Nanobody mutations against a bacterial M48 family peptidase

Target, an M48 family peptidase: MARRKRQRRTVYIGEQRWKITRARLRGIYGDCNYATRTIRLHGGLRGVDLLDTLIHELIHARWPDLSEDAVVEFSETLSAVLDAEGFRHAEDQEE

Starting nanobody, numbered sequentially along the chain: QVQLQESGGGLVQAGGSLRLSCAASGNTSGLYMMGWYRQAPGKEREFVAAILYSGLTDYADSVKGRFTISRDNAKNTVYLQMNSLKPEDTAVYYCASTRLRYWGQGTQVTVSS

Computed backbone of the complex, before any changes:
Amino acid sequence: MARRKRQRRTVYIGEQRWKITRARLRGIYGDCNYATRTIRLHGGLRGVDLLDTLIHELIHARWPDLSEDAVVEFSETLSAVLDAEGFRHAEDQEE
Amino acid sequence: QVQLQESGGGLVQAGGSLRLSCAASGNTSGLYMMGWYRQAPGKEREFVAAILYSGLTDYADSVKGRFTISRDNAKNTVYLQMNSLKPEDTAVYYCASTRLRYWGQGTQVTVSS
């Protein structure tokens, strides 16, 4: 049985190991730190806001040279399609 | 393409209230983050408030407690209720969306002493 909301997850992006964590962020909802290979997501994100932000940062982590326009367009498309198909974060489904 | 249209600006006395609206039209399927920014003459555009699709809100310190951002996802409309207005709040207020890719034309808010 899961205890509390997960604070950290390790994943591979390309051939590099990255950390994804929920954090208290000020003024931003997500960031991507290439020096530490860490993606931080605002702890209050839920639903499609979380999905969009996570996808946005994953694209930045994999292809840092993509333009912001391309990243935003693709992340919005993916999040909208996945949400429409019923994909939900496990924490959202506990409610 | 997305169009944002602000309304509700005007002239008001200090201590008064205004309610701004921002109606979105076009391809609105990806409009998750919406917000308000403002720009006073001779100053840089500054953040005022933001609201996410889920209803999570954030405010600039200078407006916290006086301004309330809200949204109606069914109408693709975002609102800014501005109470206890001060002359320092005088600015053009802009609606923005989708990580600041889309901006409205702005609506003037003038707060007189």
């Amino acid at each position: 049985m899961a205890r509390r909301k997960r604070q950290r997850r390790t994943v591979y992006i390309g051939e590099q190991r990255w950390k994804i964590t929920r954090a208290r962020l000020r003024g931003i909802y997500g960031d991507c730190n290439y020096a530490t290979r860490t993606i931080r997501l605002h702890g209050g994100l839920r639903g499609v806001d979380l999905l969009d932000t996570l996808i946005h940062e994953l694209i930045h982590a994999r292809w840092p040279d993509l333009s912001e326009d391309a990243v935003v367009e693709f992340s919005e498309t993916l999040s909208a399609v996945l949400d429409a198909e019923g994909f939900r974060h496990a924490e959202d489904q506990e409610e | 393409q997305v169009q944002l249209q602000e309304s509700g600006g005007g002239l008001v006395q200090a201590g008064g209230s205004l309610r701004l609206s921002c109606a979105a039209s076009g391809n609105t399927s990806g409009l998750y983050m919406m917000g308000w920014y403002r720009q006073a003459p001779g100053k840089e555009r500054e953040f005022v408030a933001a609201i996410l699709y889920s209803g999570l809100t954030d405010y600039a310190d200078s407006v916290k407690g006086r301004f309330t951002i809200s949204r109606d996802n069914a109408k693709n409309t975002v609102y800014l209720q501005m109470n206890s207005l001060k002359p320092e709040d005088t600015a053009v207020y802009y609606c923005a969306s989708t990580r600041l890719r889309y901006w409205g034309q702005g609506t003037q808010v003038t707060v007189s002493s």

All structures and binding outcomes here are computed, not measured.

Trial 1. In the binder, Tyr32 (CDR1) touches target Val48 and Asp52 and hydrogen-bonds to Ser79 and Ala80. Binder Asp58 (CDR2) grazes target Gly27 and Tyr29, and Thr98 (CDR3) hydrogen-bonds to target Glu76. Would Y32F, D58L and T98S help or hurt the interaction?

Prediction: Help, and this becomes the incumbent, the design to beat. Phe32 trades its hydrogen bonds for broader packing, Leu58 covers target Gly27, Ile28 and Tyr29, and Ser98 keeps the Glu76 bond. The backbones of binder Ala50 and Leu56 now bond to target Tyr29, while Arg99 loses a bond to target His56. Added nonpolar contact may explain the shared gain.

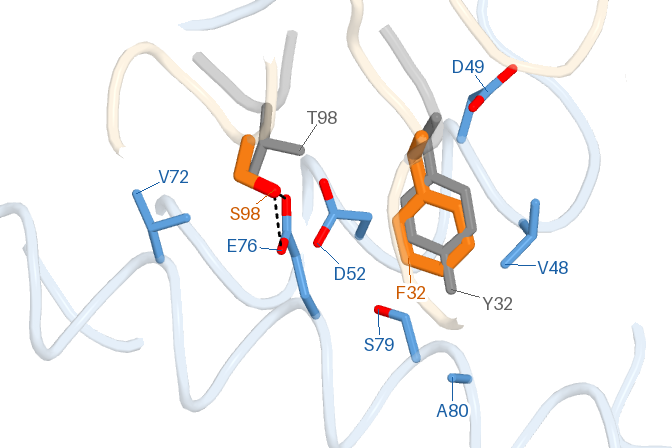
Y32F and T98S near target Val48, Glu76 and Ala80, with old side chains gray, new ones orange and target residues blue. Dashes in these pictures mark polar contacts in a single prediction; a bond that most other predictions lack is treated as absent in the text.

Trial 2. Binder Ser29 (CDR1) has no steady contact. Is binding stronger or weaker with S29F?

Prediction: Neither; about equal, so the incumbent stays. Phe29 reaches target Ala80 and Val81 without evident benefit.

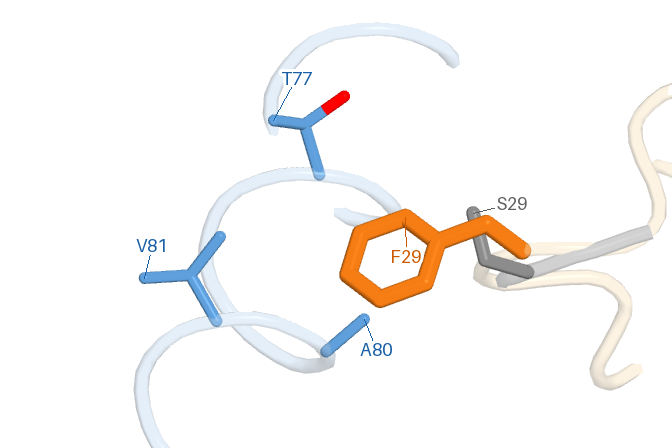
S29F near target Ala80 and Val81.

Trial 3. In CDR2, Ile51 and Thr57 brush target Tyr29, while Tyr53 touches target Val48 and bonds through its backbone to Asp49. How do I51L, Y53F and T57K affect the thermodynamic favourability of binding?

Prediction: It drops sharply. The variant cannot be placed reliably on the target, leaving the cause unclear.

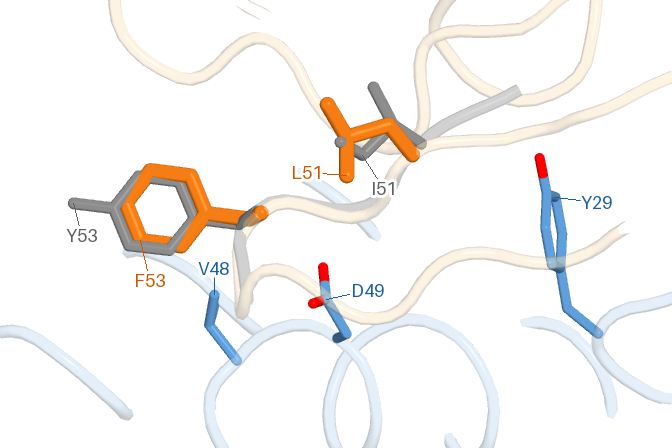
Y53F and I51L near target Tyr29, Val48 and Asp49.

Trial 4. Binder Phe32 lies against target Val48, Asp52, Glu76, Ser79 and Ala80, and Leu52 (CDR2) against target Tyr29 and Asp49. Arg101 (CDR3) touches target Val72 and forms salt bridges with Asp69 and Glu73. Would F32L, L52I and R101N help or hurt?

Prediction: Hurt, badly. No dependable binding arrangement emerges. Losing both a ring and a positive charge may be responsible.

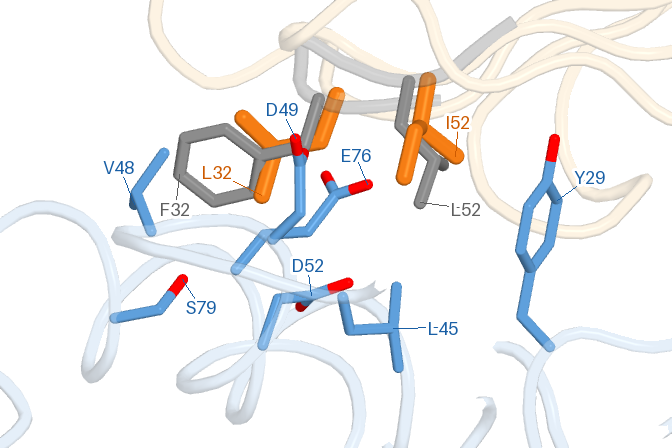
F32L and L52I near target Tyr29, Val48 and Asp52.

Trial 5. F32Q and L52I alter those same packing residues, and S98T changes the binder's partner for target Glu76. Is binding stronger or weaker?

Prediction: Much weaker, with no trustworthy placement. The starting design accommodated Thr98, so suspicion falls on the polar Gln32 or the differently branched Ile52.

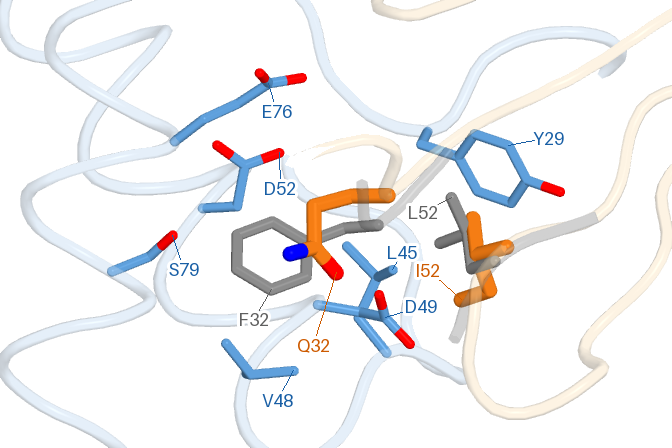
F32Q and L52I near target Val48, Asp49 and Glu76.

Trial 6. Binder Leu58 covers target Gly27, Ile28 and Tyr29. How does L58M affect the favourability of binding?

Prediction: It is essentially unaffected, and Leu58 stays. Methionine, also long and nonpolar, covers the same residues, although binder Ala50 and Leu56 lose their backbone bonds to target Tyr29.

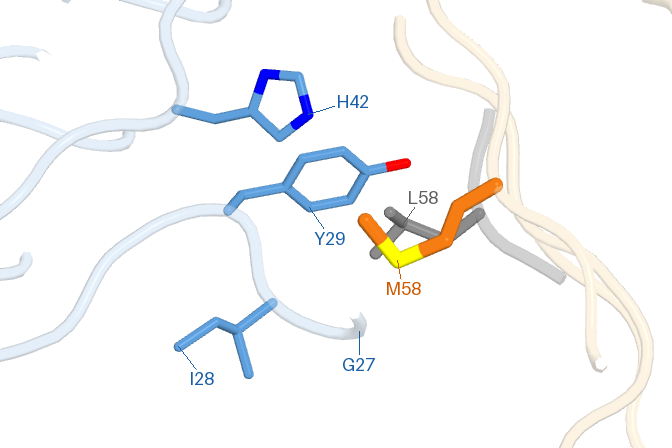
L58M beside target Gly27, Ile28 and Tyr29.

Trial 7. Binder Phe32 rests on the target's helices, Leu52 meets target Tyr29 and Asp49, and Arg101 pairs with target Asp69 and Glu73. Would F32N, L52Y and R101Y help or hurt?

Prediction: Hurt, greatly. The model finds no convincing complex. Lost packing, crowding and lost charge are all plausible causes.

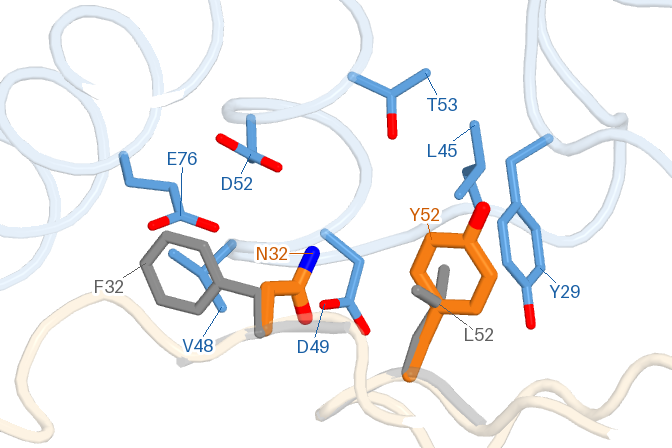
F32N and L52Y, laid onto the earlier design's pose, near target Tyr29, Val48 and Asp52.

Trial 8. R101V alone replaces the binder arginine that spans target Asp69, Val72 and Glu73. Is binding stronger or weaker?

Prediction: Much weaker. Valine still touches target Asp69 and Val72 but cannot form salt bridges, suggesting that this acidic patch needs a positive partner. That may also have contributed in trials 4 and 7.

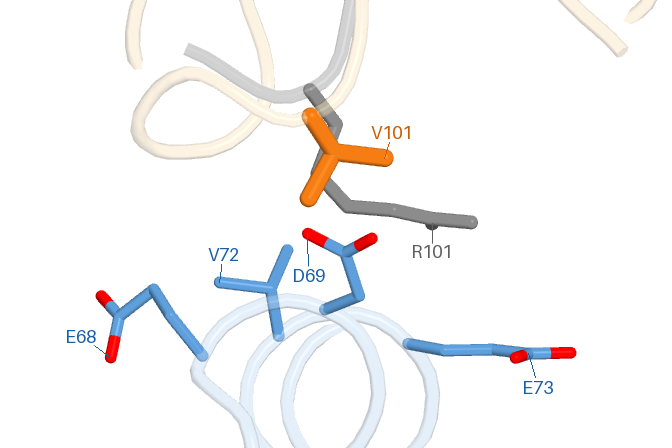
R101V near target Asp69, Val72 and Glu73.

Trial 9. In CDR1, Leu31 has no steady contact and Met33 touches target Tyr29. How do L31V and M33W affect the favourability of binding?

Prediction: It goes up, and both join the incumbent. Val31 only skims target Glu76, while Trp33 lies against target Tyr29. The broad indole ring may suit that aromatic neighbour, though neither mutation is tested alone.

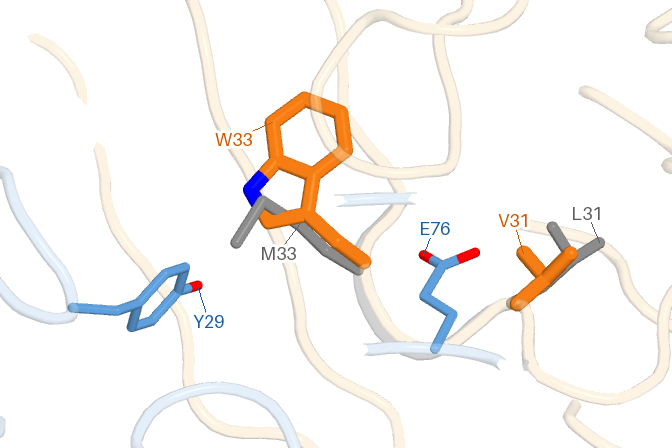
M33W and L31V with target Tyr29 and Glu76.

Trial 10. Binder Arg101 still pairs with target Asp69 and Glu73. Would R101K help or hurt?

Prediction: Neither, really, so arginine stays. Lysine touches target Asp69 and keeps the Glu73 salt bridge. Set beside valine, this suggests that a long, positive side chain is what matters.

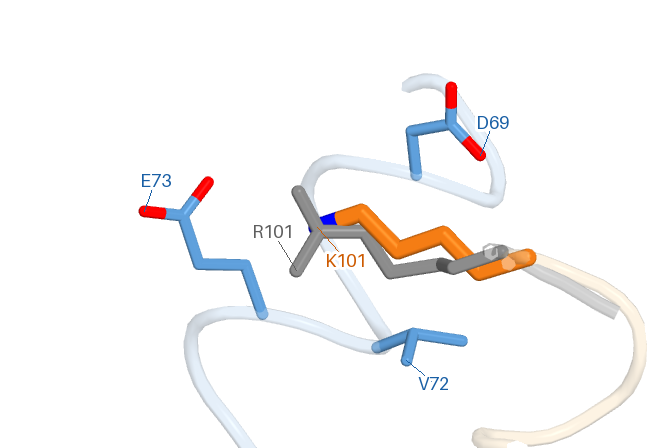
R101K near target Asp69, Val72 and Glu73.

Trial 11. Binder Ser29 lacks a steady partner, Ser54 (CDR2) bonds to target Asp49 through both backbone and side chain, and Thr57 grazes target Tyr29. Is binding stronger or weaker with S29F, S54G and T57A?

Prediction: Stronger, and all three are carried forward. Phe29 meets target Ala80 and Val81, Gly54 keeps the backbone bond, and Ala57 remains peripheral. Binder Arg99 loses its salt bridge to target Asp52. Since S29F alone was neutral earlier, the smaller CDR2 residues may contribute, but the contacts do not show how.

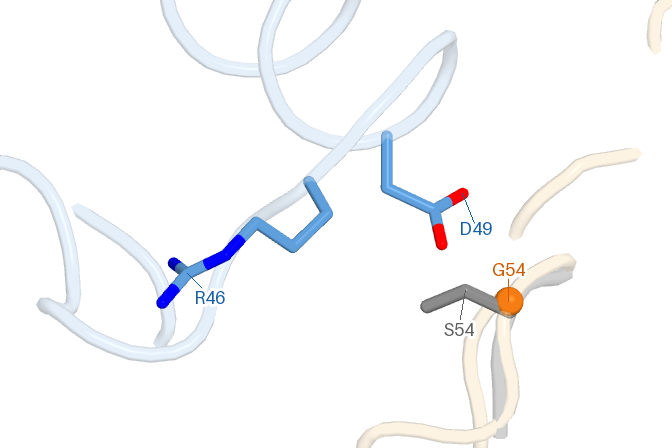
S54G near target Arg46 and Asp49.

Trial 12. Binder Leu56 (CDR2) nestles among target Tyr29, His42, Gly44 and Leu45. Arg99 (CDR3) touches target His56 and Val72 and bonds to Thr53, while binder Arg101 holds its salt bridges. How do L56D, R99G and R101Y affect the favourability of binding?

Prediction: It falls steeply, and the binder's placement becomes uncertain. Adding an acid and removing two arginines probably suits this acidic surface poorly.

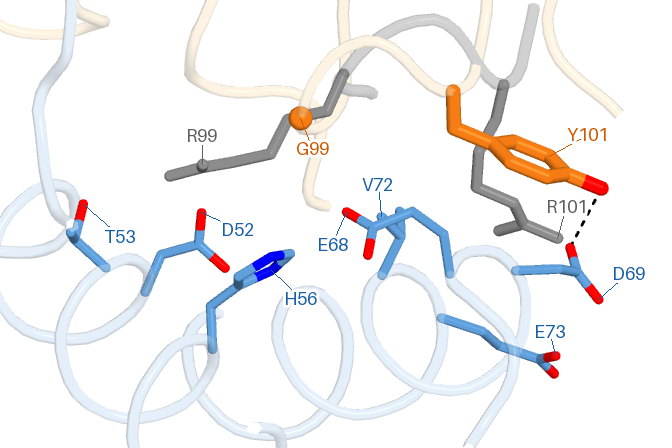
R101Y and R99G near target His56, Asp69 and Glu73.

Trial 13. Binder Ala50 and Leu56, in CDR2, both make backbone bonds to target Tyr29, and Leu56 also touches target His42, Gly44 and Leu45. Would A50L and L56Y help or hurt?

Prediction: Hurt. Both new side chains touch target Tyr29, as does binder Arg99, and Tyr56 bonds to target His42. However, the backbone bonds and the Gly44 and Leu45 contacts disappear. The added bulk may push the loop out of position.

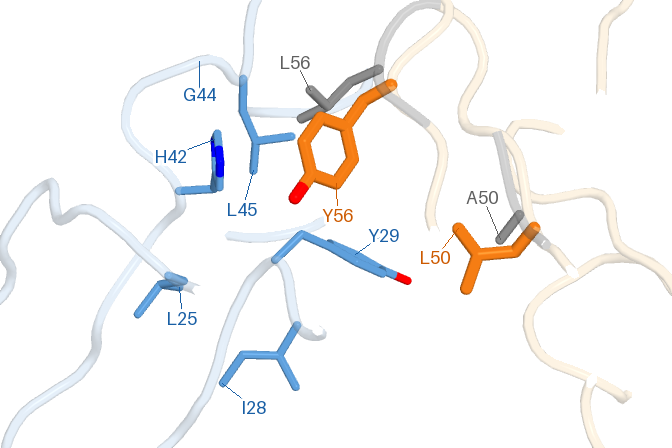
L56Y and A50L near target Tyr29, His42 and Leu45.

Trial 14. Binder Phe32 lies across the target's helices, Ser98 bonds to target Glu76, and Arg99 meets target Thr53, His56 and Val72. Is binding stronger or weaker with F32Y, S98F and R99Y?

Prediction: Far weaker. Tyr32 retains only target Val48 and Ala80, Phe98 touches Glu76 without a hydrogen bond, and Tyr99 meets target Glu68 and Val72. Binder Arg101 also loses packing. The new rings may disrupt the fit of CDR3.

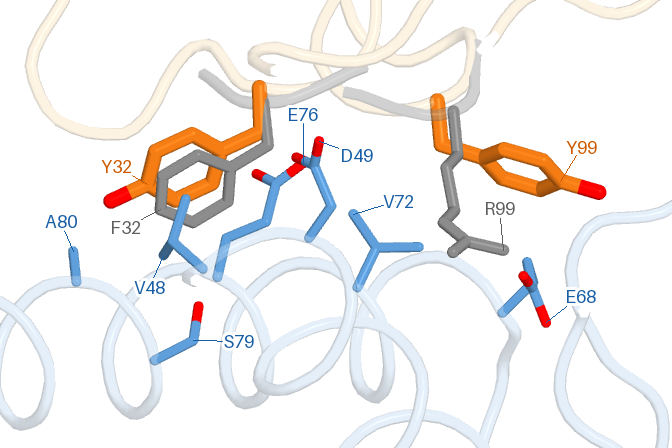
F32Y and R99Y near target Val48, Glu68 and Val72.

Trial 15. Binder Gly54 makes a backbone bond to target Asp49, and Leu58 covers target Gly27, Ile28 and Tyr29. How do G54H and L58T affect the favourability of binding?

Prediction: It goes down. His54 keeps the bond and adds contact with target Arg46 and Gly47, but Thr58 misses Ile28. The shorter threonine is a possible cause, though histidine may share the blame.

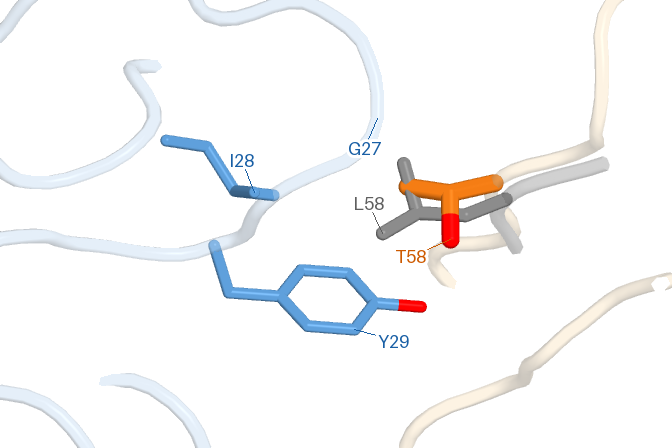
L58T beside target Gly27, Ile28 and Tyr29.

Trial 16. Binder Phe29 touches target Ala80 and Val81, Phe32 sits nearby on the helices, and Leu56 adjoins target Tyr29 and Leu45. Would F29V, F32V and L56D help or hurt?

Prediction: Hurt, severely. No reliable complex appears, perhaps because all three mutations remove nonpolar surface.

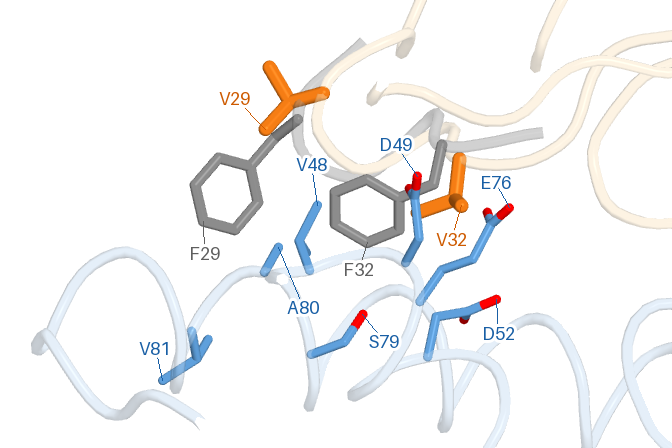
F32V and F29V near target Val48, Ala80 and Val81.

Trial 17. Binder Leu100 (CDR3) has no steady target contact. Is binding stronger or weaker with L100G?

Prediction: Stronger, making a new incumbent. The contacts do not explain it: Gly100 has no steady partner either, and binder Arg99 loses its bond to target Thr53. Glycine might let the loop bend more comfortably.

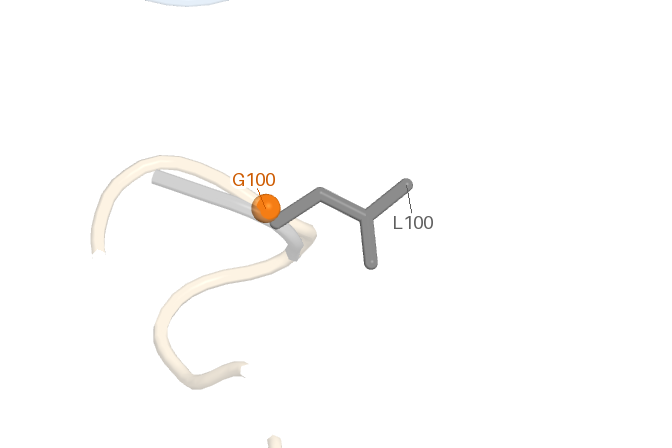
L100G, with no target residue close enough to draw.

Trial 18. Binder Leu58 still covers target Gly27, Ile28 and Tyr29. How does L58N affect the favourability of binding?

Prediction: It goes down. Like threonine, asparagine misses target Ile28, whereas leucine and methionine reach it. This loop appears to prefer a longer, nonpolar partner.

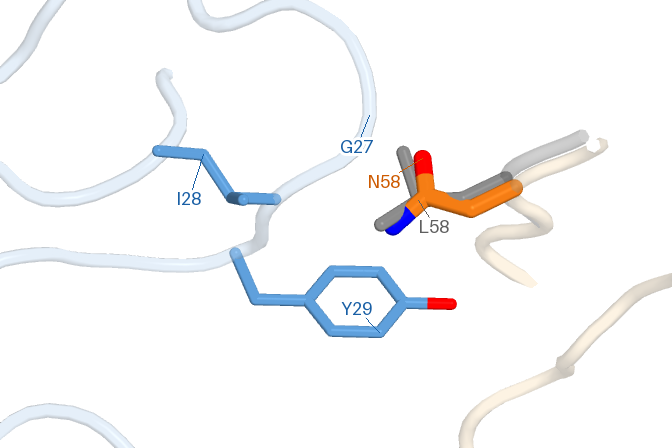
L58N beside target Gly27, Ile28 and Tyr29.

The best design comes from trial 17 and is predicted to bind far better than the start. It carries S29F, L31V, Y32F, M33W, S54G, T57A, D58L, T98S and L100G.

Its sequence: QVQLQESGGGLVQAGGSLRLSCAASGNTFGVFWMGWYRQAPGKEREFVAAILYGGLALYADSVKGRFTISRDNAKNTVYLQMNSLKPEDTAVYYCASSRGRYWGQGTQVTVSS

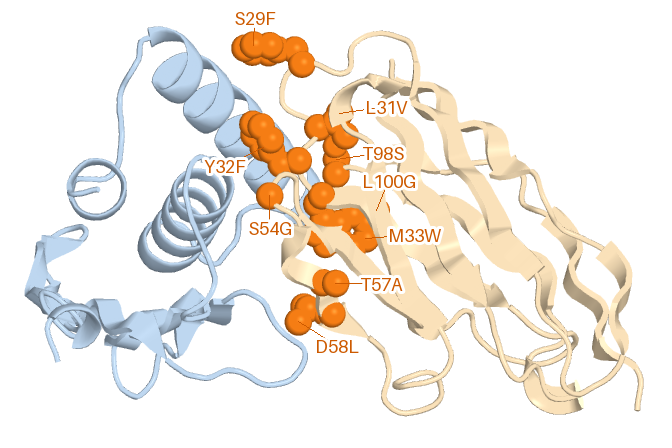
The final complex, with the target pale blue, the binder pale orange and side chains that differ from the start as orange spheres.

What does this target want from a binder? The predictions favor a long, positive side chain at binder position 101, facing target Asp69 and Glu73, and leucine or methionine at 58, reaching target Ile28. They also favor glycine at 100, away from the contact surface.

Other preferences rest on grouped mutations and are less certain. Against the target's helices, they are binder Phe32 for packing, a small hydroxyl at 98 for target Glu76, and Arg99 beside target His56 and Val72. Around target Tyr29, they are binder Trp33, Leu52 and Leu56, with a small residue at 50. The binder backbone at 53 and 54 supplies hydrogen bonds to target Asp49.

The predictions argue against removing the charge at binder position 101 or putting short, polar residues at 58. More tentatively, they disfavor losing the ring at 32, an acid at 56, and extra bulk at 50, 56 or 98.